Mutating a minibinder against an Hpt domain-containing protein

The target is an Hpt domain-containing protein from Fournierella sp.

Target sequence: MSENNYEALLGCGFDPKEALERFMNNQALLEKFLGKFLEDPTYSALCGAMERSDSAEAFRCVHTIKGVAGNLALHGLYDAACRLTETLRGAQSMEQAEQRGAGAAFDALCKQYTDTCDAIKSCIER

Starting binder sequence: DDDDDEESPELFQRSAEVMLRWFREIVGDNELPILKAMLKNMPLSKFMRKAIKEYIKEQEAKQ

Here is the predicted structure of the unmutated complex.
């Protein structure tokens, strides 16, 4: 296995050994899933839900991002998604979620998502 | 370990649906046999194993 293939992603907390084990040690398969992650509309949906103050939909979107990031061993994004998830859990309004820190947690998630996507492109597009 | 004892099946289902859609798009027409082979032969995460089992159950129920 070539650790150099994933060097950009290591800075985002990606664990290539863990990820490959989950994907049958099949590098081509793993990279196809990382490519699908780049195309996935869930992040856009989260951003839209946050913009229109729909805390229930934002919660569902970020919980989805959490699950996907966990399965791909994208631990930096996973941790940021966990934090936003908890500010939104059971919130009756976006105002309540903001009082719990949803704004800062969302900003951190957006940075992690952007950095993770850039790192994925660097690894699979050469 | 991110197992939330409080998570509803419906919430868990959304992330599983994303991953299963990607499996289908990557593996094409043979998705159910490939998914069954993965359950039988591979070390899958708890999350992925549950998601695949529920998807197969749903698809077979549509017969």
């Amino acid at each position: 296995m070539s650790e150099n293939n994933y060097e950009a992603l290591l800075g985002c907390g990606f664990d290539p050994k863990e990820a490959l084990e989950r994907f049958m040690n099949n590098q081509a398969l793993l990279e196809k899933f990382l490519g699908k992650f780049l195309e996935d509309p869930t992040y856009s949906a989260l951003c839209g839900a946050m913009e229109r103050s729909d805390s229930a939909e934002a919660f569902r979107c970020v919980h989805t991002i959490k699950g996907v990031a966990g399965n791909l061993a994208l631990h930096g994004l996973y941790d940021a998604a966990c934090r936003l998830t908890e500010t939104l859990r059971g919130a009756q309004s976006m105002e309540q979620a903001e009082q719990r820190g949803a704004g800062a947690a969302f900003d951190a998630l957006c940075k992690q998502y952007t950095d993770t996507c850039d790192a994925i492109k660097s690894c699979i597009e050469r | 370990d991110d197992d939330d004892d409080e998570e509803s099946p419906e919430l868990f289902q959304r992330s599983a649906e994303v991953m299963l859609r990607w499996f289908r798009e990557i593996v094409g027409d043979n998705e159910l046999p490939i998914l069954k082979a993965m359950l039988k032969n591979m070390p899958l995460s708890k999350f992925m194993r549950k998601a695949i089992k529920e998807y197969i159950k749903e698809q077979e129920a549509k017969q």

All structures and binding effects described here are computed predictions, not measurements.

Weaker or stronger: the binder with Leu11→Met?

Result: Neither, by prediction. Met11, in the binder's first helix, rests against target Phe59, Arg60 and His63. The starting design cannot be placed reliably on the target, so there are no earlier contacts to compare. It remains the baseline.

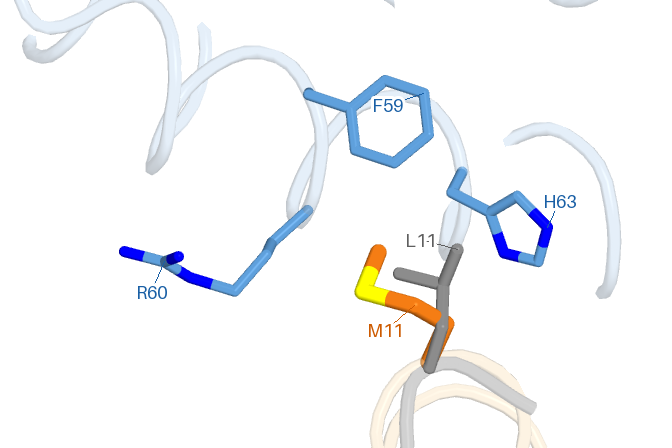
Leu11→Met beside target Phe59, Arg60 and His63, with the old side chain gray, the new one orange and target residues blue. In every panel, a dashed line is a polar contact in that particular model; only those that persist from model to model count as bonds in the text.

Does Arg14→Lys sacrifice binding strength?

Result: No, predicted strength is preserved. Lysine keeps the positive charge at this first-helix position and only grazes target Thr64. The starting design stays as the baseline.

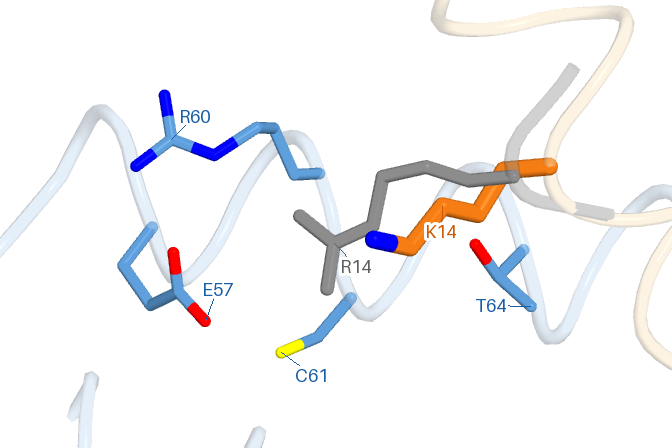
Arg14→Lys with target Glu57, Arg60, Cys61 and Thr64.

How would Asp5→Gly, Ser15→Thr and Phe23→Leu together change the binder's engagement with the target?

Result: They strengthen predicted engagement. Where the start had no dependable placement, the first helix now sets Thr15 against target Gly67 and Leu23 against target Phe33. Gly5, in a loop, makes no lasting contact. The two helix residues may fit the surface better, but no single mutation can take the credit. All three enter the baseline.

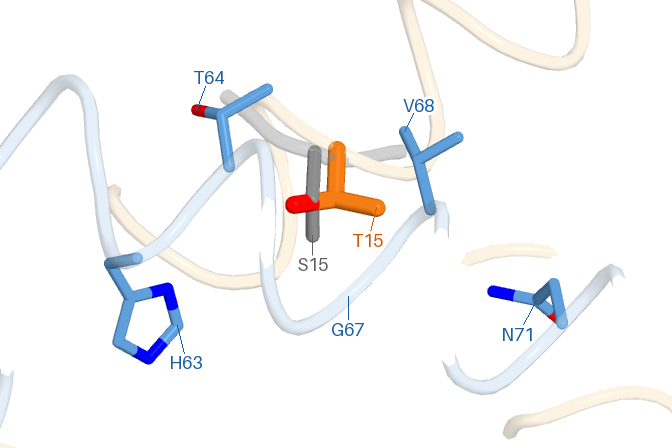
Ser15→Thr with target His63, Thr64, Gly67, Val68 and Asn71.

Do Glu6→Asp, Thr15→Tyr and Leu23→Met give the binder better affinity than the baseline has?

Result: No, poorer predicted affinity. Loop residue 6, previously free, now brushes target Arg89, and Met23 meets target Phe33 as leucine did. Tyr15 reaches target Thr64 as well as Gly67, while binder Phe12 loses target His63. The bulky ring may shift the helix, though this variant cannot separate the three mutations.

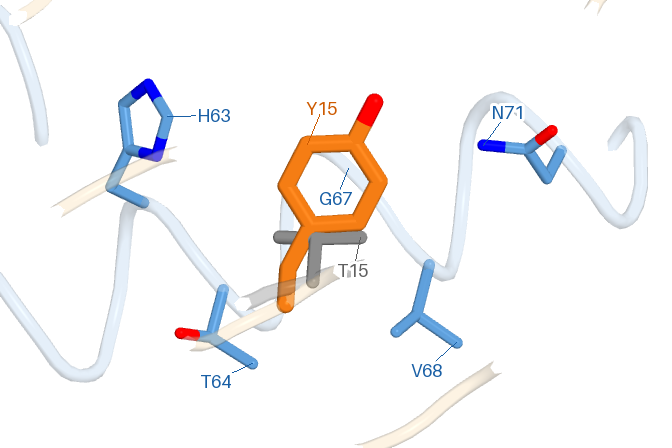
Thr15→Tyr with target His63, Thr64, Gly67, Val68 and Asn71.

True or false: Leu11→Tyr would cost the binder some of its binding.

Result: False; binding is predicted to be retained. Tyrosine lies against the same target residues as leucine: Phe59, Arg60 and His63. This patch seems to accept either an aliphatic or an aromatic side chain. The baseline keeps Leu11.

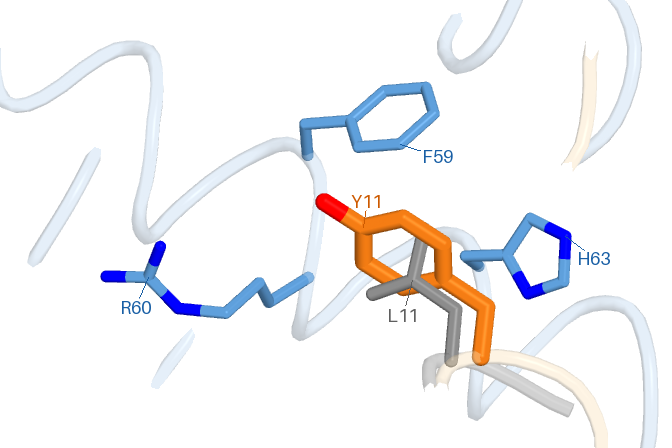
Leu11→Tyr with target Phe59, Arg60 and His63.

Weaker or stronger: the binder with Glu6→Pro?

Result: Neither, as modelled. Neither side chain holds a contact with the target from this loop position, which probably explains why losing a charge and restricting the backbone matter so little. Glu6 stays.

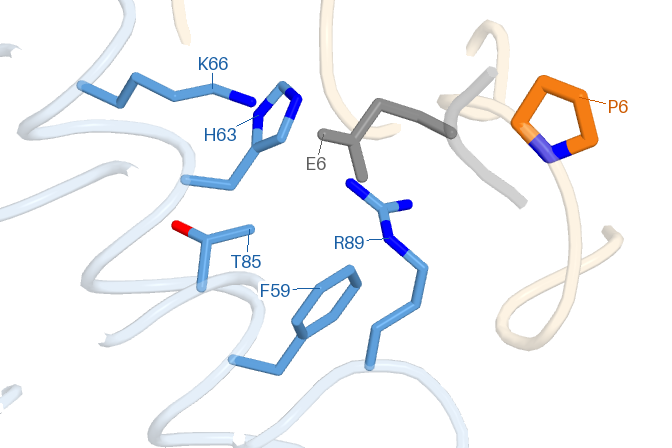
Glu6→Pro with target Phe59, His63, Lys66, Thr85 and Arg89.

Does Asp2→Leu sacrifice binding strength?

Result: No, computed strength is preserved. Asp2, in the binder's opening loop, has no steady partner on the target, and leucine only skims target Asn71, presumably burying too little surface to help. The baseline is unchanged.

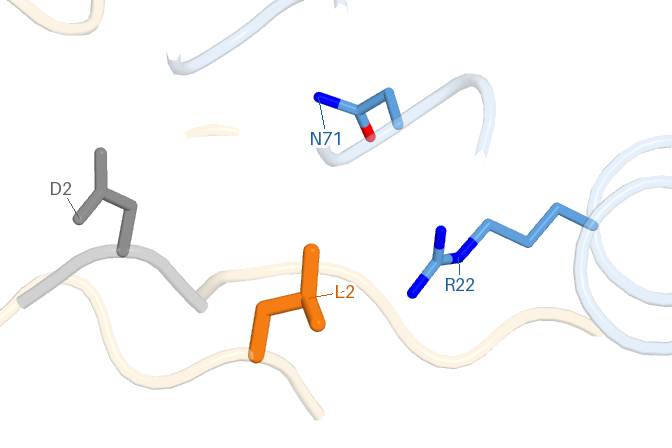
Asp2→Leu with target Arg22 and Asn71, the old binder overlaid on the new pose.

How would Trp22→Tyr change the binder's engagement with the target?

Result: It strengthens modelled engagement. From the first helix, both rings nestle among target Phe33, Lys36, Phe37, Asp40 and Val68, but tyrosine adds a hydrogen bond to Asp40. A ring tipped with a hydroxyl seems well suited to a hydrophobic site with an acidic neighbor. The gain comes even though binder Glu25 now lies near the similarly charged target Glu39. Tyr22 joins the baseline.

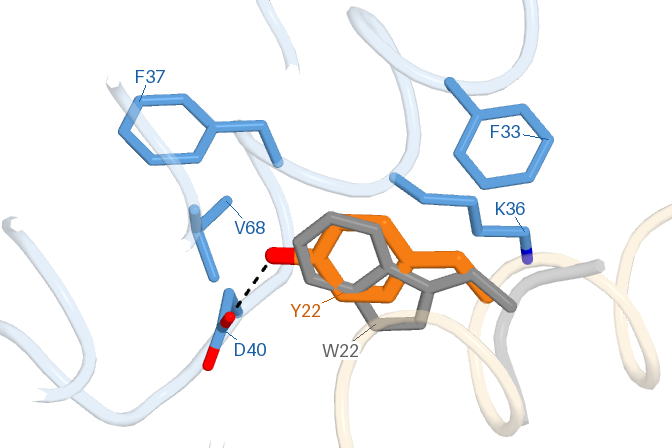
Trp22→Tyr with target Phe33, Lys36, Phe37, Asp40 and Val68.

Does Gly28→Lys give the binder better affinity than the baseline has?

Result: No, poorer affinity is predicted. Neither residue engages the target from this loop, and binder Met42 actually gains a contact with target Arg22, so the contacts do not explain the loss. The loop may need a backbone shape that glycine adopts more easily.

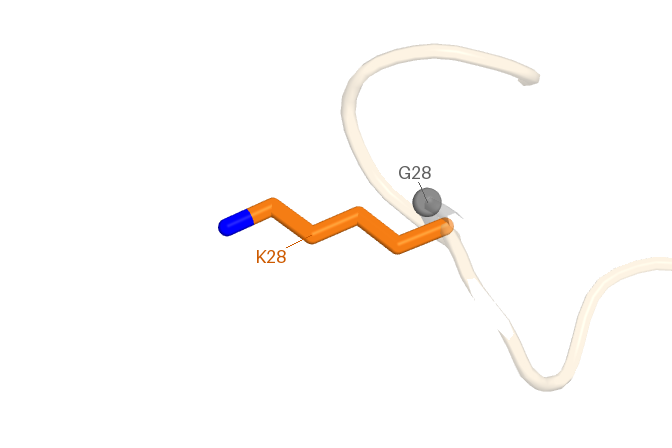
Gly28→Lys, with no target residue near enough to draw.

True or false: Ile26→Val would cost the binder some of its binding.

Result: True, predicted binding is lost. Valine still touches target Lys32, Phe33 and Lys36 from the first helix but, being one carbon smaller, may fill the space less well. Elsewhere, binder Thr15 gains a hydrogen bond to target Thr64, binder Val18 meets that same threonine, and binder Met38 reaches target Met24, while binder Phe12 leaves target His63. New contacts do not guarantee a better design.

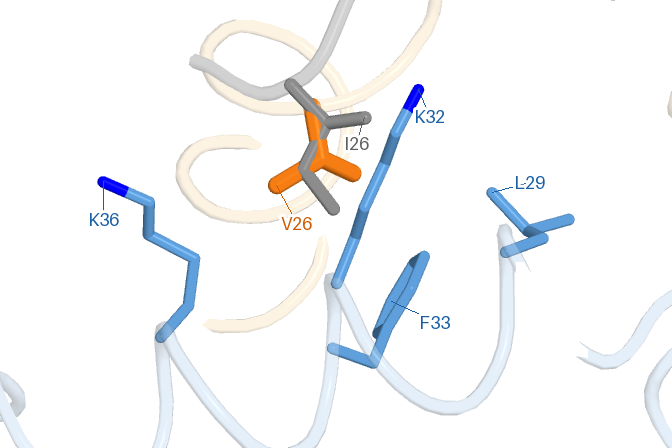
Ile26→Val with target Leu29, Lys32, Phe33 and Lys36.

Weaker or stronger: the binder with Thr15→Glu?

Result: Far weaker, by prediction. Glutamate stays against target Gly67 and adds a hydrogen bond to target Asn71. Binder Met42 picks up target Phe23, but binder Arg14 no longer leans on target Arg60. A target glycine lets a helix approach closely, and a long, charged side chain is probably costly to bury in so tight a space.

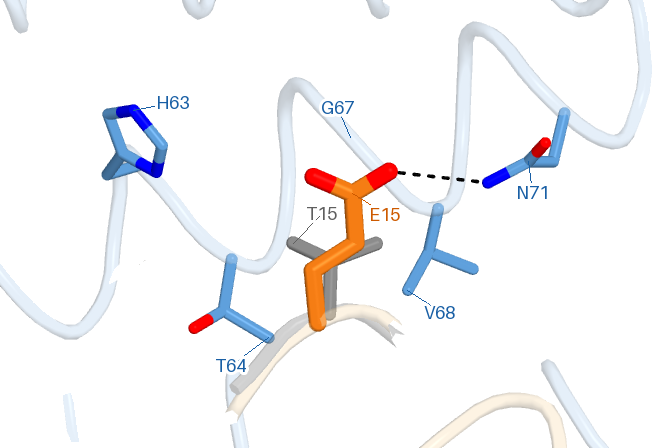
Thr15→Glu with target His63, Thr64, Gly67, Val68 and Asn71.

Do Asp2→Leu, Ile26→Val and Phe47→Pro together sacrifice binding strength?

Result: Yes, predicted strength is sacrificed. Binder positions 2 and 47 have no stable target contact before or after, and Val26 keeps isoleucine's partners. Binder Met42 trades target Met24 for Arg22. Valine was already unfavorable alone, and proline may disturb the binder's third helix, but its share is unknown.

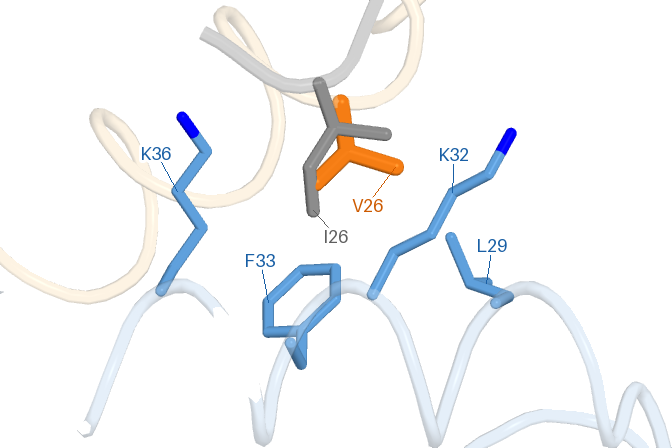
Ile26→Val beside target Leu29, Lys32, Phe33 and Lys36.

How would Glu25→Asp change the binder's engagement with the target?

Result: It weakens computed engagement. Both acids lie against target Lys36 from the first helix and form a salt bridge with it, and aspartate even avoids the nearby negative charge of target Glu39. The contacts leave the loss unexplained, although aspartate's lower tendency to form helices could contribute.

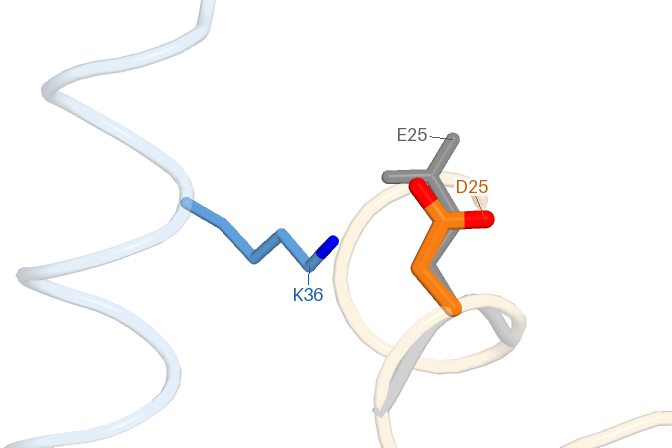
Glu25→Asp with target Lys36.

Do Ile26→Val, Gly28→Lys and Lys40→Glu give the binder better affinity than the baseline has?

Result: No, far poorer predicted affinity. Val26 still meets target Lys32, Phe33 and Lys36, and binder Met38 gains target Met24. Loop position 28 and second-helix position 40 remain without firm target contacts. The first two mutations each hurt alone, so their costs may add up; the charge reversal at position 40 is not tested separately.

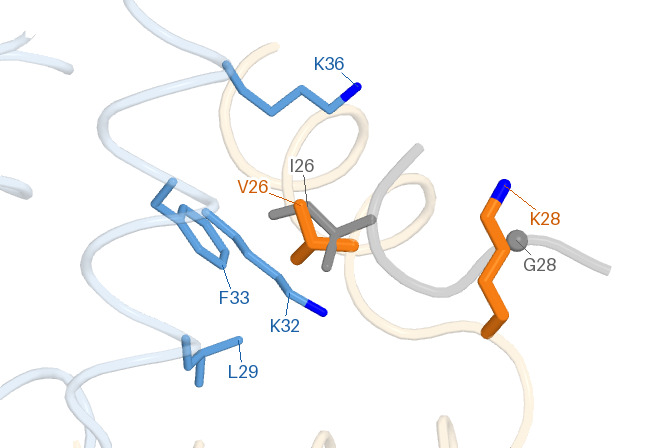
Ile26→Val and Gly28→Lys with target Leu29, Lys32, Phe33 and Lys36.

True or false: Tyr22→Phe would cost the binder some of its binding.

Result: True, modelled binding is lost. Phenylalanine still sits among target Phe33, Lys36, Phe37 and Asp40, but the hydrogen bond to Asp40 and the contact with target Val68 disappear. Binder Met42 gains target Phe23 without making up the difference. Since only the hydroxyl is removed, this supports the idea that it gives tyrosine its advantage.

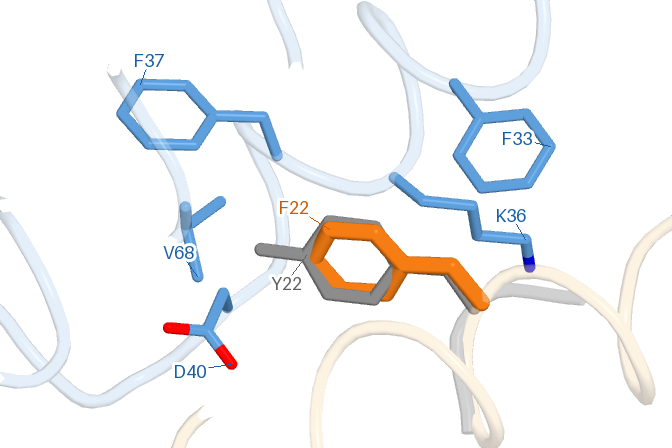
Tyr22→Phe with target Phe33, Lys36, Phe37, Asp40 and Val68.

Weaker or stronger: the binder with Arg14→Val?

Result: Weaker, as computed. Arg14 forms a salt bridge with target Glu57 and lies along target Arg60 despite their shared charge. Valine gives up both and only just reaches target Thr64. The salt bridge and packing appear to be worth more than relief from the repulsion, and Arg14 stays.

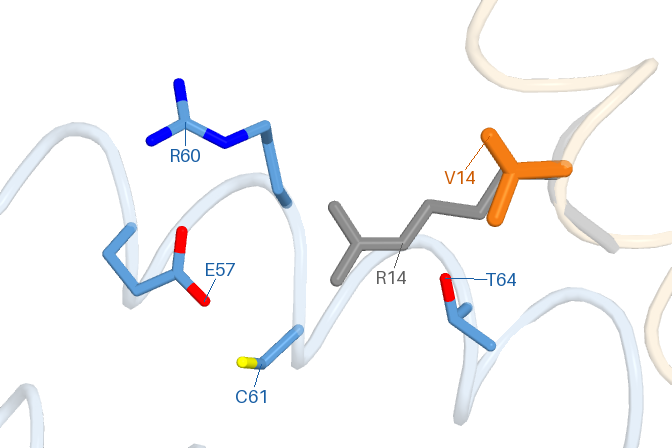
Arg14→Val with target Glu57, Arg60, Cys61 and Thr64.

Does Met42→Ala sacrifice binding strength?

Result: No, predicted strength improves. In this binder loop, methionine touches target Met24, whereas alanine touches both Met24 and Arg22. In the binder's second helix, Met38 gains target Phe23 and Met24, and Glu31 forms a salt bridge with target Lys32. The smaller side chain may let this region settle closer, outweighing the contacts lost between binder Phe12 and target His63 and between binder Met19 and target Phe33 and Asn71. Ala42 joins the baseline.

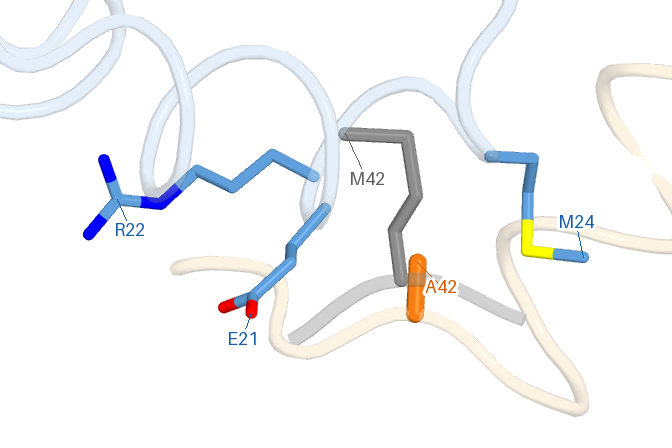
Met42→Ala with target Glu21, Arg22 and Met24, the old binder overlaid on the new pose.

The best design overall carries Asp5→Gly, Ser15→Thr, Trp22→Tyr, Phe23→Leu and Met42→Ala. It is predicted to bind far better than the start, and its interface is modelled with confidence.

Final binder sequence: DDDDGEESPELFQRTAEVMLRYLREIVGDNELPILKAMLKNAPLSKFMRKAIKEYIKEQEAKQ

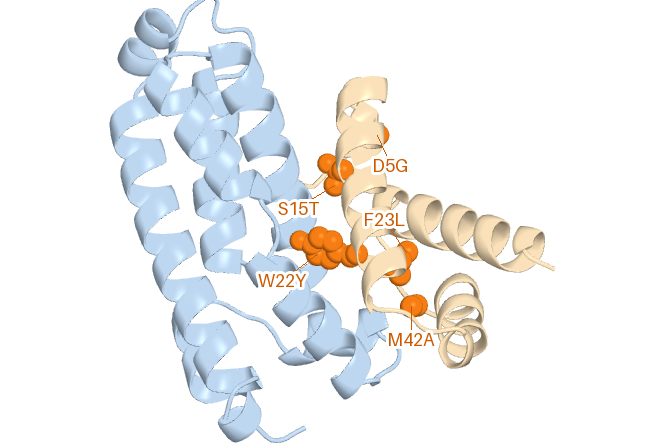
The final complex, with the target pale blue, the binder pale orange and side chains that differ from the start as orange spheres.

What does this target want from a binder?

The predictions favor a first helix that carries much of the interface. Binder position 22 does best with tyrosine, which packs by target Phe33, Phe37 and Val68 and hydrogen-bonds to Asp40. Binder Leu23 and Ile26 add hydrophobic cover on target Phe33, and compact Thr15 suits the surface at target Gly67. Long charged side chains supply salt bridges, from binder Arg14 to target Glu57 and from binder Glu25 to target Lys36. Position 11 tolerates leucine, methionine or tyrosine.

Beyond that helix, the predictions favor a small alanine at binder position 42, with Met38 against target Phe23 and Met24 and Glu31 paired with target Lys32. The final model also pairs binder Glu7 with target Lys66 and Arg89 and sets binder Phe47 and Met48 against target Asn71, though no variant isolates these contacts.

The predictions argue against glutamate, and possibly bulky rings, at binder position 15, against removing the hydroxyl of Tyr22, against the shorter Val14, Asp25 and Val26, and against lysine in place of Gly28, even though that loop residue lies away from the target.